The surface this nanobody covered had two neighbouring parts: a helix running out into a proline-containing loop, and a pair of strands leading into another helix. Together they offered small nonpolar side chains, several charged ones and exposed backbone groups. They belonged to a winged helix-turn-helix domain-containing protein from Natrialbaceae.

Target sequence: MTIETRPDPPQSQTALFELLSDETRLAIVRELYRHERTNPAAPGISFSSLGKRLDVDDSGRFNYHLRRLRGSLVEKRGDRYVLTTLGIRLGAFVVDEPVSLSVFDGSSREH

Starting nanobody: QVQLVESGGGLVQAGGSLRLSCAASGFPFSVRSMRWYRQAPGKEREWVAAISGVTGSAYYADSVKGRFTISRDNAKNTVYLQMNSLKPEDTAVYYCNVDAEDDSGNLREYWGQGTQVTVSA

Modelled complex:
């Protein structure tokens, strides 16, 4: 489809969390993380399978978001997308941390 | 550099036990899922067991369920395979395996050199 390129890694924690501020990018990281948890023998999800799991209606926008995540939170291994080490840590934070964040501890503190 | 070094193989009689170790280095061990594979002479390499980095949940091939236990020690960066009630068909070279980033950030699959397990009748 497009030329395979990687964006530069985030240069700050703010830039890193901006990657997750989009609902589609967050959903991608969550889904890849859930797959990693239960499929330690066969990590990674193909473009088409991930799109189906997330019920995407626009593959071009979906690909745009995957490209935004590559090089920092997601990598491509063959025809499959797999979380980087940082992606696993952030996925764990979002999925496994049972709302220990200030956002989910009864009321929002940060904007 | 990612390195995986298996040890603990040897010759054992059927019904016996062995404990394999895989010492890992060069990547964030506690985050990554680890796997054991085996390859008998003349056969394709087959998956044996996997353990999740994050949850510690273990998964097994049907042929070894109830006899083998995979575990990990994050303080020692080591994964283990406890093999009980060994059978001659368990004879193989056993490999540990991981996906991790190389120095350039590319995700790659890494294998150890393997350790021989031989189970005599």
């Amino acid at each position: 489809m497009t030329i395979e390129t990687r964006p530069d890694p985030p240069q700050s924690q703010t830039a890193l969390f901006e990657l997750l501020s989009d609902e589609t990018r967050l959903a991608i990281v969550r889904e890849l993380y859930r797959h990693e948890r239960t499929n330690p023998a066969a990590p990674g999800i193909s473009f088409s399978s991930l799109g189906k799991r997330l019920d995407v209606d626009d593959s071009g926008r979906f690909n745009y978001h995957l490209r935004r995540l590559r090089g920092s939170l997601v990598e491509k291994r063959g025809d499959r997308y797999v979380l980087t080490t940082l992606g696993i840590r952030l996925g764990a934070f979002v999925v496994d941390e049972p709302v220990s964040l200030s956002v989910f501890d009864g009321s929002s503190r940060e904007h | 550099q990612v390195q995986l070094v298996e040890s603990g193989g040897g010759l054992v009689q059927a019904g016996g036990s062995l404990r394999l170790s895989c010492a890992a280095s060069g990547f964030p061990f506690s985050v990554r899922s680890m796997r054991w594979y085996r390859q008998a002479p003349g056969k394709e390499r087959e998956w044996v067991a996997a353990i999740s980095g994050v949850t510690g949940s273990a998964y097994y091939a049907d042929s070894v369920k109830g006899r083998f236990t995979i575990s990990r020690d994050n303080a020692k960066n080591t994964v283990y395979l406890q093999m009980n009630s060994l059978k001659p068909e368990d004879t193989a070279v056993y490999y540990c395996n991981v996906d991790a980033e190389d120095d350039s950030g590319n995700l790659r699959e890494y294998w150890g050199q393997g350790t021989q397990v031989t189970v005599s009748a």

None of these binders was made or assayed, so every structure and binding effect is a prediction. Residues are numbered sequentially along each chain, without an antibody numbering scheme. Each design was built on the running best, initially the starting nanobody, and compared with it.

## Design 1: R35K

The binder's Arg35, in CDR1, lay against target Pro40 and Ala41 and hydrogen-bonded to the Pro40 backbone. With R35K, predicted affinity fell sharply. The nanobody could no longer be placed reliably on the target. Lysine kept the positive charge, which suggests that arginine's reach or its flat, hydrogen-bonding guanidinium group mattered here.

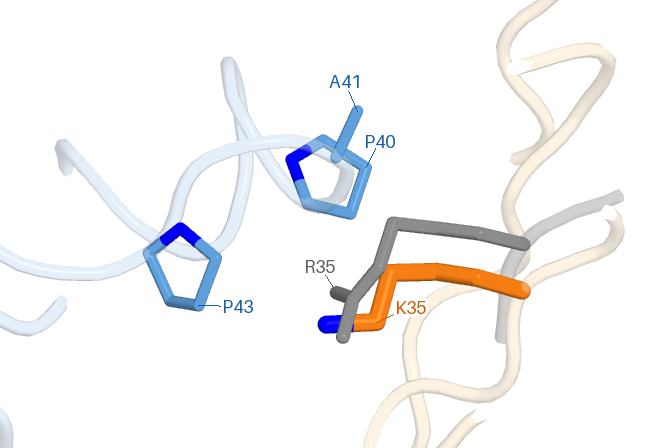
R35K beside target Pro40, Ala41 and Pro43, with the old side chain in gray, the new one in orange and target residues in blue. Here and below, any dashes link polar atoms that lie close in one sampled model; the description keeps to bonds found in a majority of the models.

## Design 2: R35E and L107I

R35E reversed the charge at the same site, while L107I changed a CDR3 leucine that touched target Glu75, Arg77 and Val82. The pair brought a large predicted loss. No dependable binding arrangement emerged. Given the lysine result, removing Arg35 was the likelier cause, and the starting nanobody remained the running best.

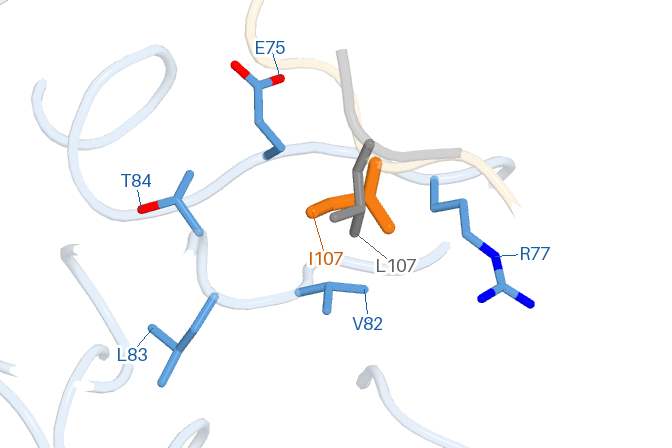
L107I near target Glu75, Arg77 and Val82, with the variant laid onto the earlier design's pose.

## Design 3: V31L and V54I

Two binder valines grew by a carbon each. Val31 in CDR1 had touched target Thr85, Ile88 and Arg89, and Val54 in CDR2 had touched Tyr33. Predicted affinity rose, and both mutations entered the running best.

Leu31 gave up Thr85 but kept its other partners, while Ile54 reached target Glu36, Arg37 and Ile88 as well as Tyr33. The binder's Ser52 also gained a hydrogen bond to the target's Arg37 backbone. The larger side chains probably fitted the helices more closely, though neither mutation can be credited alone.

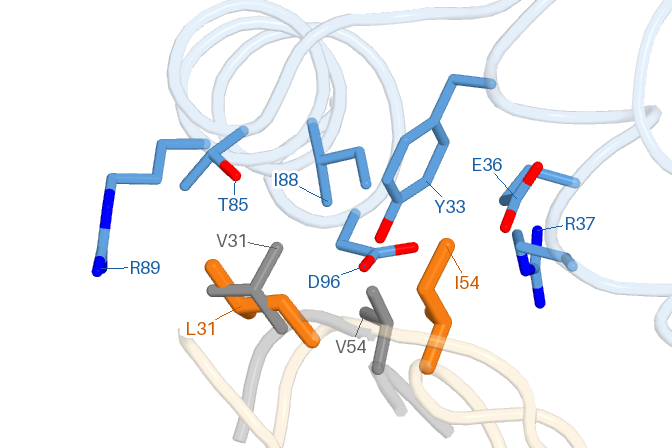
V31L and V54I among target residues including Tyr33, Glu36, Arg37, Ile88 and Arg89.

## Design 4: G105W and N106H

In CDR3, Gly105 only grazed target Arg6 and Glu75, while Asn106 hydrogen-bonded to Arg6. Replacing them with tryptophan and histidine left predicted affinity about the same, and neither was kept. Trp105 merely brushed Arg6, and His106 found no consistent partner. This edge of the interface seemed to contribute little.

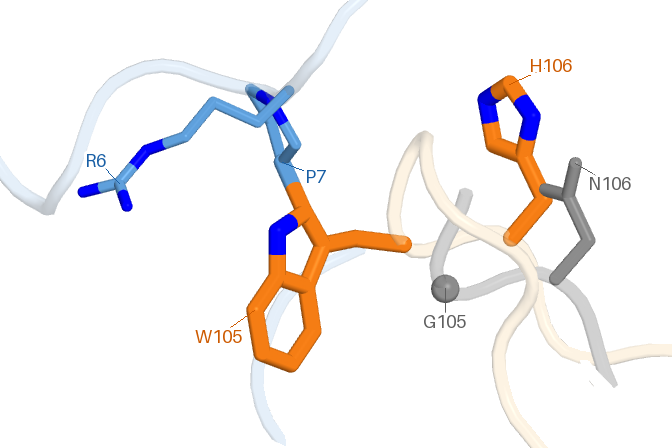
G105W and N106H beside target Arg6 and Pro7.

## Design 5: S33G and Y59F

S33G removed a CDR1 side chain that rested on target Pro40, and Y59F took the hydroxyl from a CDR2 tyrosine lying against Thr38 and Pro40. The combination was predicted to impair binding and was dropped.

Phe59 kept the tyrosine's contacts, but Gly33 hardly reached the target. The binder's Ser52 also lost touch with Pro40, and its Asn106 lost the bond to target Arg6. Glycine may have loosened the fit around the proline, although the missing tyrosine hydroxyl could also have mattered.

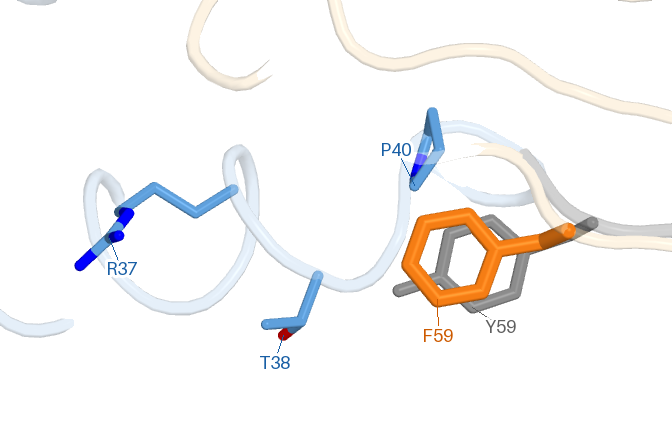
Y59F beside target Arg37, Thr38 and Pro40.

## Design 6: P28A

Pro28 in CDR1 sat against target Thr85. Changing it to alanine made no appreciable difference to predicted affinity, so proline stayed. Ala28 only skimmed target Thr85 and Arg89, suggesting that the proline's contact was dispensable.

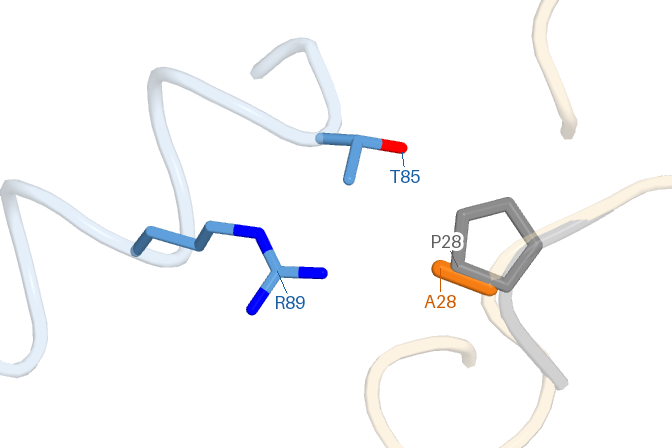
P28A near target Thr85 and Arg89.

## Design 7: R35Y

In the running best, Arg35 bonded to the backbone of target Pro40 and touched Pro40, Ala41 and Pro43. Tyrosine in its place caused a steep predicted loss and was discarded. The complex had no well-defined arrangement. A rigid ring with a hydroxyl apparently could not reproduce the way arginine met this loop.

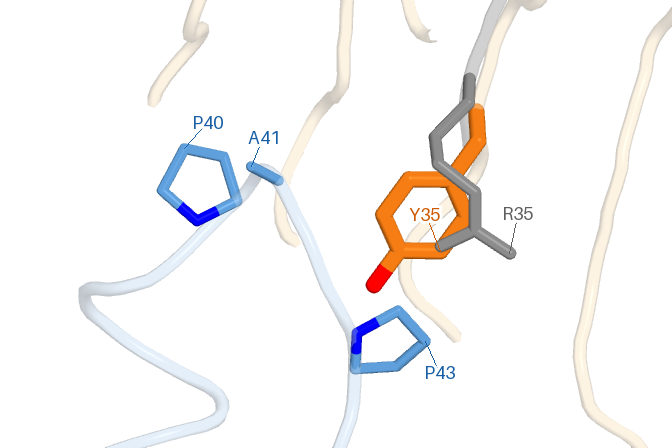
R35Y beside target Pro40, Ala41 and Pro43.

## Design 8: L107F

L107F put an aromatic ring in place of the CDR3 leucine, which at this stage leaned on target Val82. Predicted affinity held roughly steady, and leucine was retained. Phe107 touched target Glu75 and Arg77 as well as Val82, while the binder's Asn106 lost its bond to target Arg6. Wider contact did not by itself yield a predicted gain.

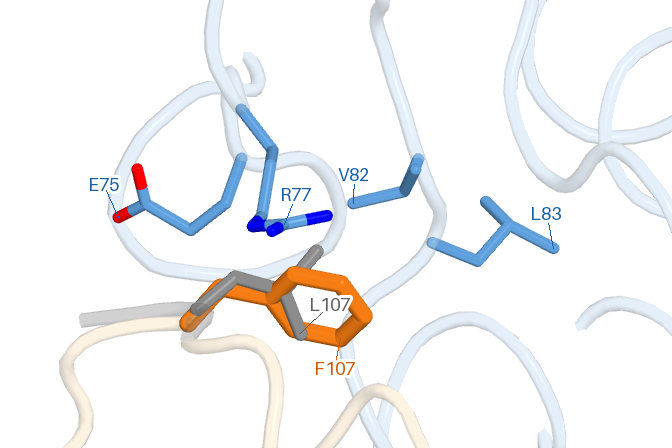
L107F near target Glu75, Arg77, Val82 and Leu83.

## Design 9: L31V and E101Y

L31V restored the original valine where the binder's Leu31 touched target Ile88 and Arg89. E101Y replaced a CDR3 glutamate that nestled against target Thr84 and Thr85, hydrogen-bonding to both the backbone and side chain of Thr85. Predicted affinity decreased greatly, and the pair was rejected.

The binder's position became uncertain. Because valine had been accommodated in the starting design, E101Y was the stronger suspect. A carboxylate is well suited to accepting hydrogen bonds at the start of a helix, where Thr85 sat, and tyrosine is a poor mimic of it.

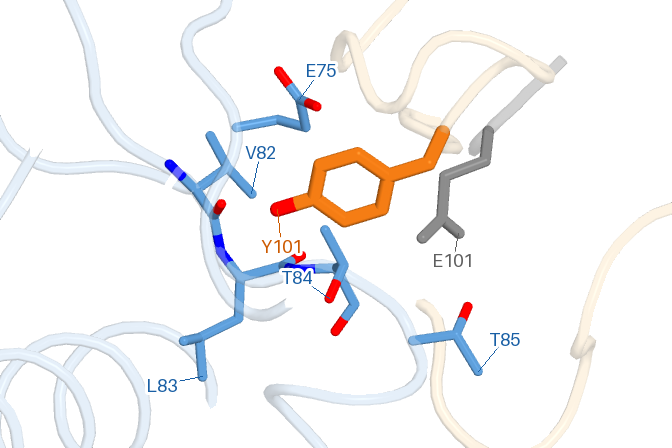
E101Y near target Thr84 and Thr85, with the variant superimposed on the earlier design's pose.

## Design 10: R32K

Arg32 in CDR1 hydrogen-bonded to the backbone of target Leu83 and lay against Ile88. Predicted affinity fell when it became lysine, so arginine stayed. Lys32 bonded to target Thr85 instead, and the binder's Ser33 gained a hydrogen bond to target Glu36. These new bonds apparently did not make up for the longer arginine's contacts.

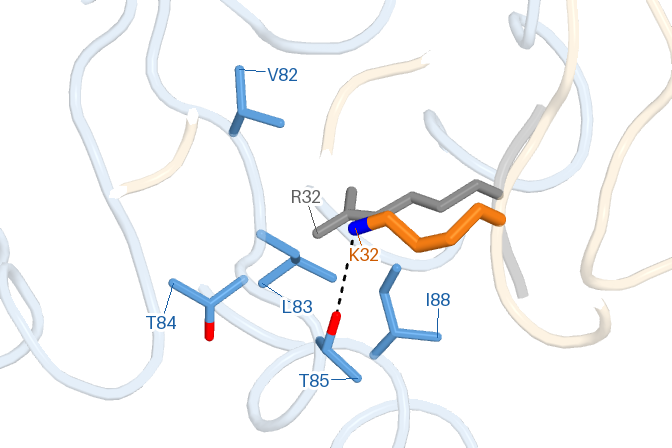
R32K beside target Leu83, Thr85 and Ile88.

## Design 11: S52T

S52T added a methyl group to a CDR2 serine that bonded to the target's Arg37 backbone and touched Pro40. The result was a predicted loss, leaving the running best unchanged.

Thr52 touched both residues but lacked the hydrogen bond. Nearby, the binder's Ile54 lost contact with target Glu36, Arg37 and Ile88, although its Ser33 gained a bond to Glu36. The extra branch probably crowded a tight spot and shifted CDR2.

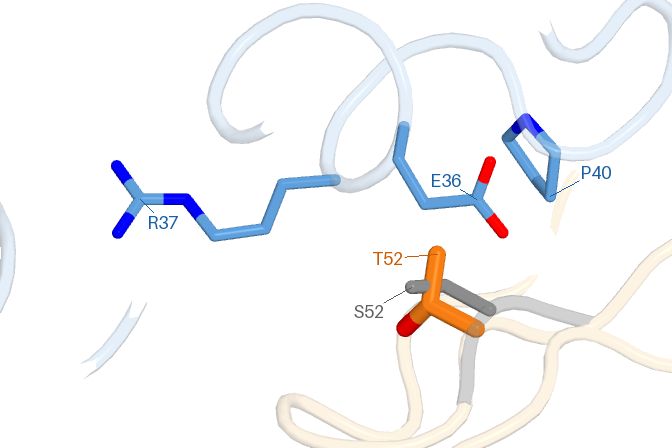
S52T beside target Glu36, Arg37 and Pro40.

## Design 12: T55S and L107I

Thr55 in CDR2 rested on target Arg37 and bonded to its backbone, while Leu107 in CDR3 touched target Val82. Together, T55S and L107I were predicted to improve binding, and this design became the running best.

Ser55 kept the backbone bond, and Ile107 spanned target Glu75, Arg77 and Val82. Hydrogen bonds also appeared from binder Ser33 to target Glu36 and from binder Tyr59 to the target's Thr38 backbone. Serine may have let CDR2 settle, or isoleucine may have suited the strands better; the two effects were not separated.

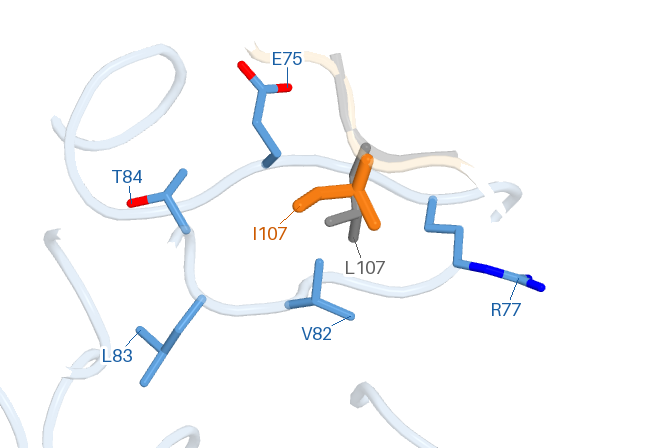
L107I beside target Glu75, Arg77 and Val82.

## Design 13: D99I

Asp99 in CDR3 touched target Arg77 and formed a salt bridge with it. D99I exchanged that charge for a branched hydrocarbon. Predicted affinity increased, and the mutation was carried forward.

Ile99 lay against target Pro43 as well as Arg77. The binder's Glu109 lost its close packing with Arg77 but had a salt bridge to it. Burying a carboxylate means stripping away its water, so a nonpolar side chain plausibly fitted at lower cost between a proline ring and an arginine stem.

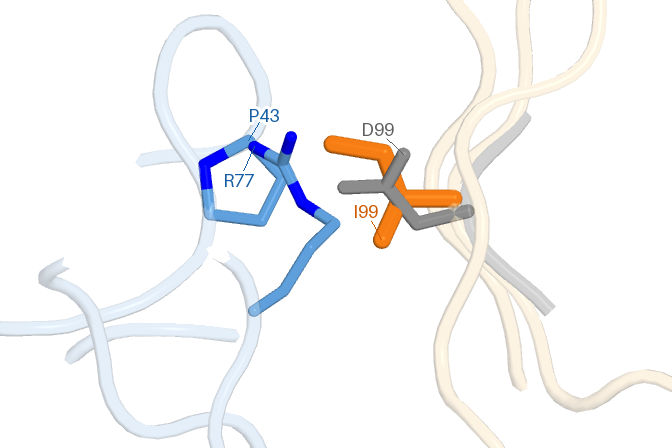
D99I beside target Pro43 and Arg77.

## Design 14: E101S and E109W

Two CDR3 glutamates changed: Glu101, which touched target Thr84 and bonded to Thr85, and Glu109, the salt-bridge partner of target Arg77. With serine and tryptophan in their places, predicted affinity fell steeply, and both glutamates were retained. No reliable complex was modelled. Either loss could have been responsible, though the result echoed the earlier design lacking Glu101.

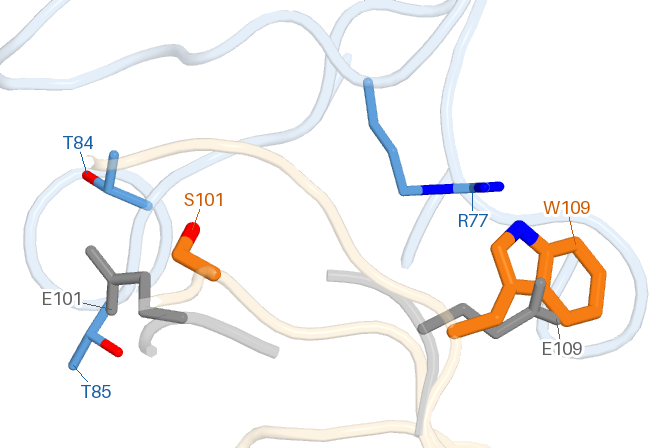
E101S and E109W near target Arg77, Thr84 and Thr85, with the variant overlaid on the earlier design's pose.

## Design 15: L31M and I54L

The binder's Leu31 touched target Ile88 and Arg89, and its Ile54 touched Tyr33, Glu36, Arg37 and Ile88. Switching them to methionine and leucine was predicted to leave binding essentially unchanged, and the running best stood. Both new side chains kept the same partners, suggesting that this patch accepted nonpolar groups of similar size regardless of exact shape.

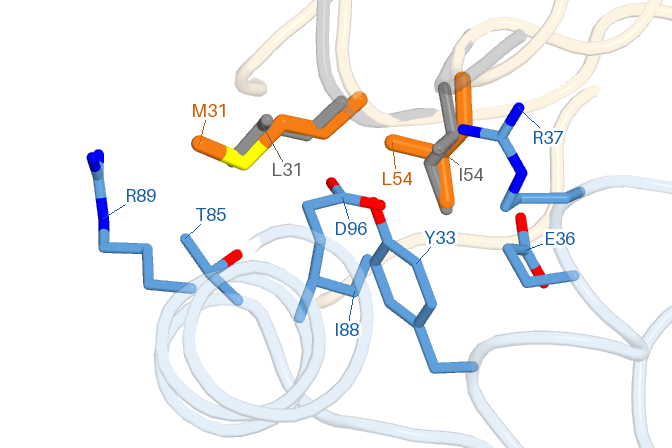
L31M and I54L among target residues including Tyr33, Glu36, Arg37, Ile88 and Arg89.

## Design 16: I107P and R108G

In CDR3, Ile107 covered target Glu75, Arg77 and Val82, whereas Arg108 made only glancing contact with Arg77. Substituting proline and glycine produced a large predicted loss, and neither was adopted.

Pro107 reached only Glu75, and Gly108 remained marginal. In CDR2, Ser55 and Tyr59 no longer packed against target Arg37 and Thr38, respectively. Proline restricts a backbone and glycine frees it, so the pair may have reshaped CDR3 and tilted the binder.

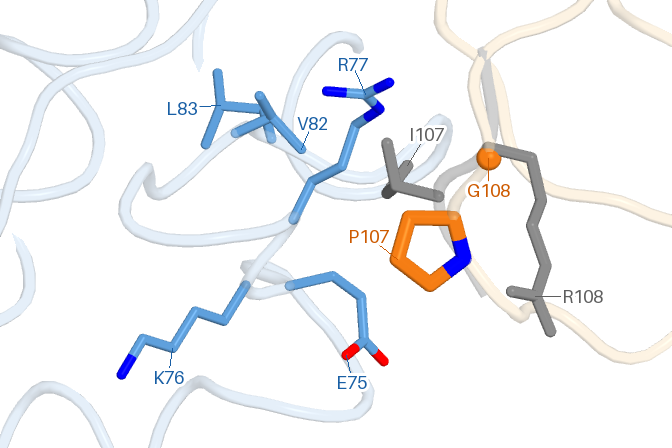
I107P and R108G near target Glu75, Arg77 and Val82.

## Design 17: R35I

The binder's Arg35 still bonded to the backbone of target Pro40 and touched Ala41 and Pro43. R35I was predicted to impair binding severely and was not kept.

Ile35 touched only Ala41. Elsewhere, binder Arg32 gained a salt bridge to target Glu36, and binder Glu109 packed against target Arg77, but these did not compensate. Like the other replacements at position 35, isoleucine lacked the long reach and guanidinium tip that this loop seemed to favor.

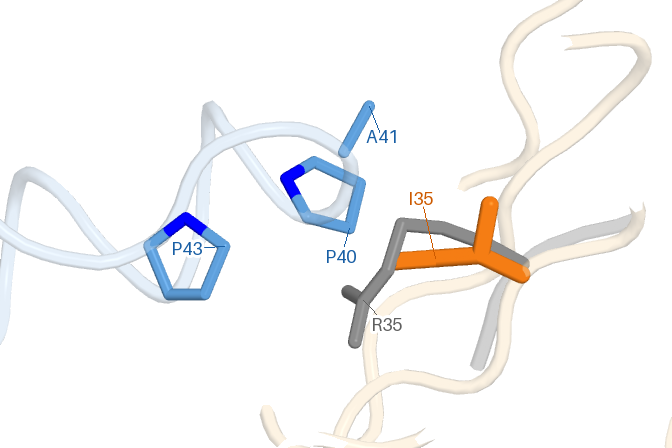
R35I beside target Pro40, Ala41 and Pro43.

## Design 18: S33E and S52G

The binder's Ser33 and Ser52 both touched target Pro40, and Ser52 also bonded to the Arg37 backbone. When they became glutamate and glycine, predicted affinity decreased sharply, so both serines stayed. The nanobody had no clear placement, leaving no contacts to explain the result. Crowding by glutamate and loss of the serine's hydrogen bond were both plausible causes.

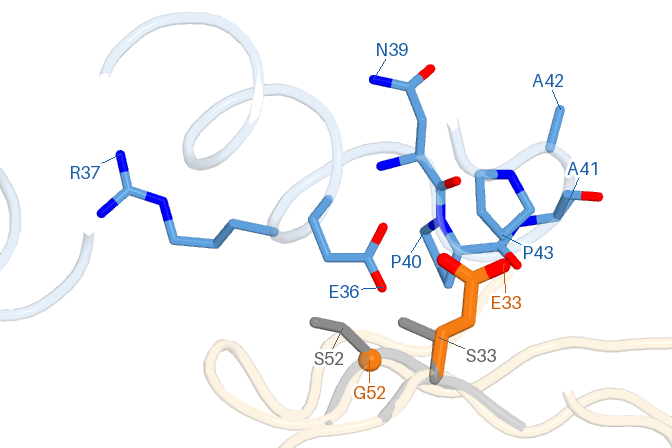
S33E and S52G near target Glu36, Arg37 and Pro40, with the variant laid onto the earlier design's pose.

## Design 19: Y59S

Tyr59 in CDR2 lay against target Thr38 and Pro40 and bonded to the Thr38 backbone. Shrinking it to serine scarcely moved predicted affinity, and tyrosine was retained. Ser59 only brushed target Pro40 and Ala41. The contacts did not explain why losing both the ring and its bond cost so little.

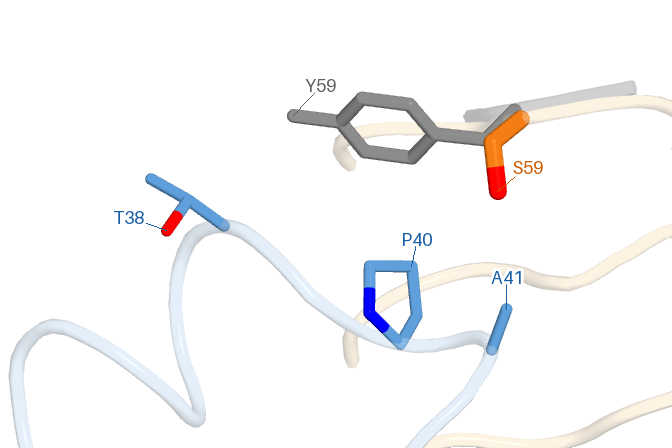
Y59S beside target Thr38, Pro40 and Ala41.

## The final design and what the target wants

The overall best was design 13, carrying V31L, V54I, T55S, D99I and L107I. Its interface was modelled with confidence, and it showed a large predicted gain over the starting nanobody.

Final sequence: QVQLVESGGGLVQAGGSLRLSCAASGFPFSLRSMRWYRQAPGKEREWVAAISGISGSAYYADSVKGRFTISRDNAKNTVYLQMNSLKPEDTAVYYCNVIAEDDSGNIREYWGQGTQVTVSA

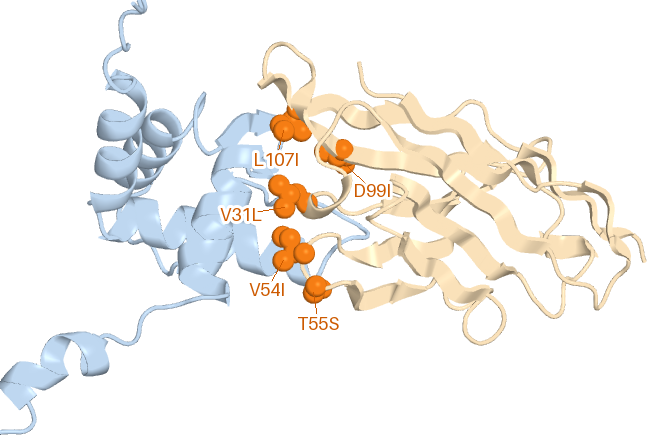
The whole final complex, with the target in pale blue, the binder in pale orange and side chains that differ from the start as orange spheres.

The predictions favored a binder that hydrogen-bonded to the target's exposed backbone. The clearest case was binder Arg35 at target Pro40, where lysine, tyrosine and isoleucine each brought a large predicted loss. Binder Arg32 at target Leu83 was preferred to lysine, and binder Ser52 at target Arg37 to threonine. Binder Glu101 at target Thr85 probably belonged in this group, though it was never changed alone.

Around those anchors, the predictions favored medium-sized nonpolar side chains on the binder: leucine or methionine at 31, isoleucine or leucine at 54, and isoleucine at 99 and 107. They also favored designs with small serines at 33 and 55, and with Glu109 facing target Arg77. Of these preferences, only Ile99 was isolated by a single mutation. Binder positions 28, 59, 105 and 106 tolerated the changes made in the neutral designs.

The predictions argued against treating lysine as a stand-in for the anchoring arginines, enlarging or removing the serine side chains around target Pro40, stripping the interface glutamates from CDR3, and putting proline and glycine together where that loop met the target's strands.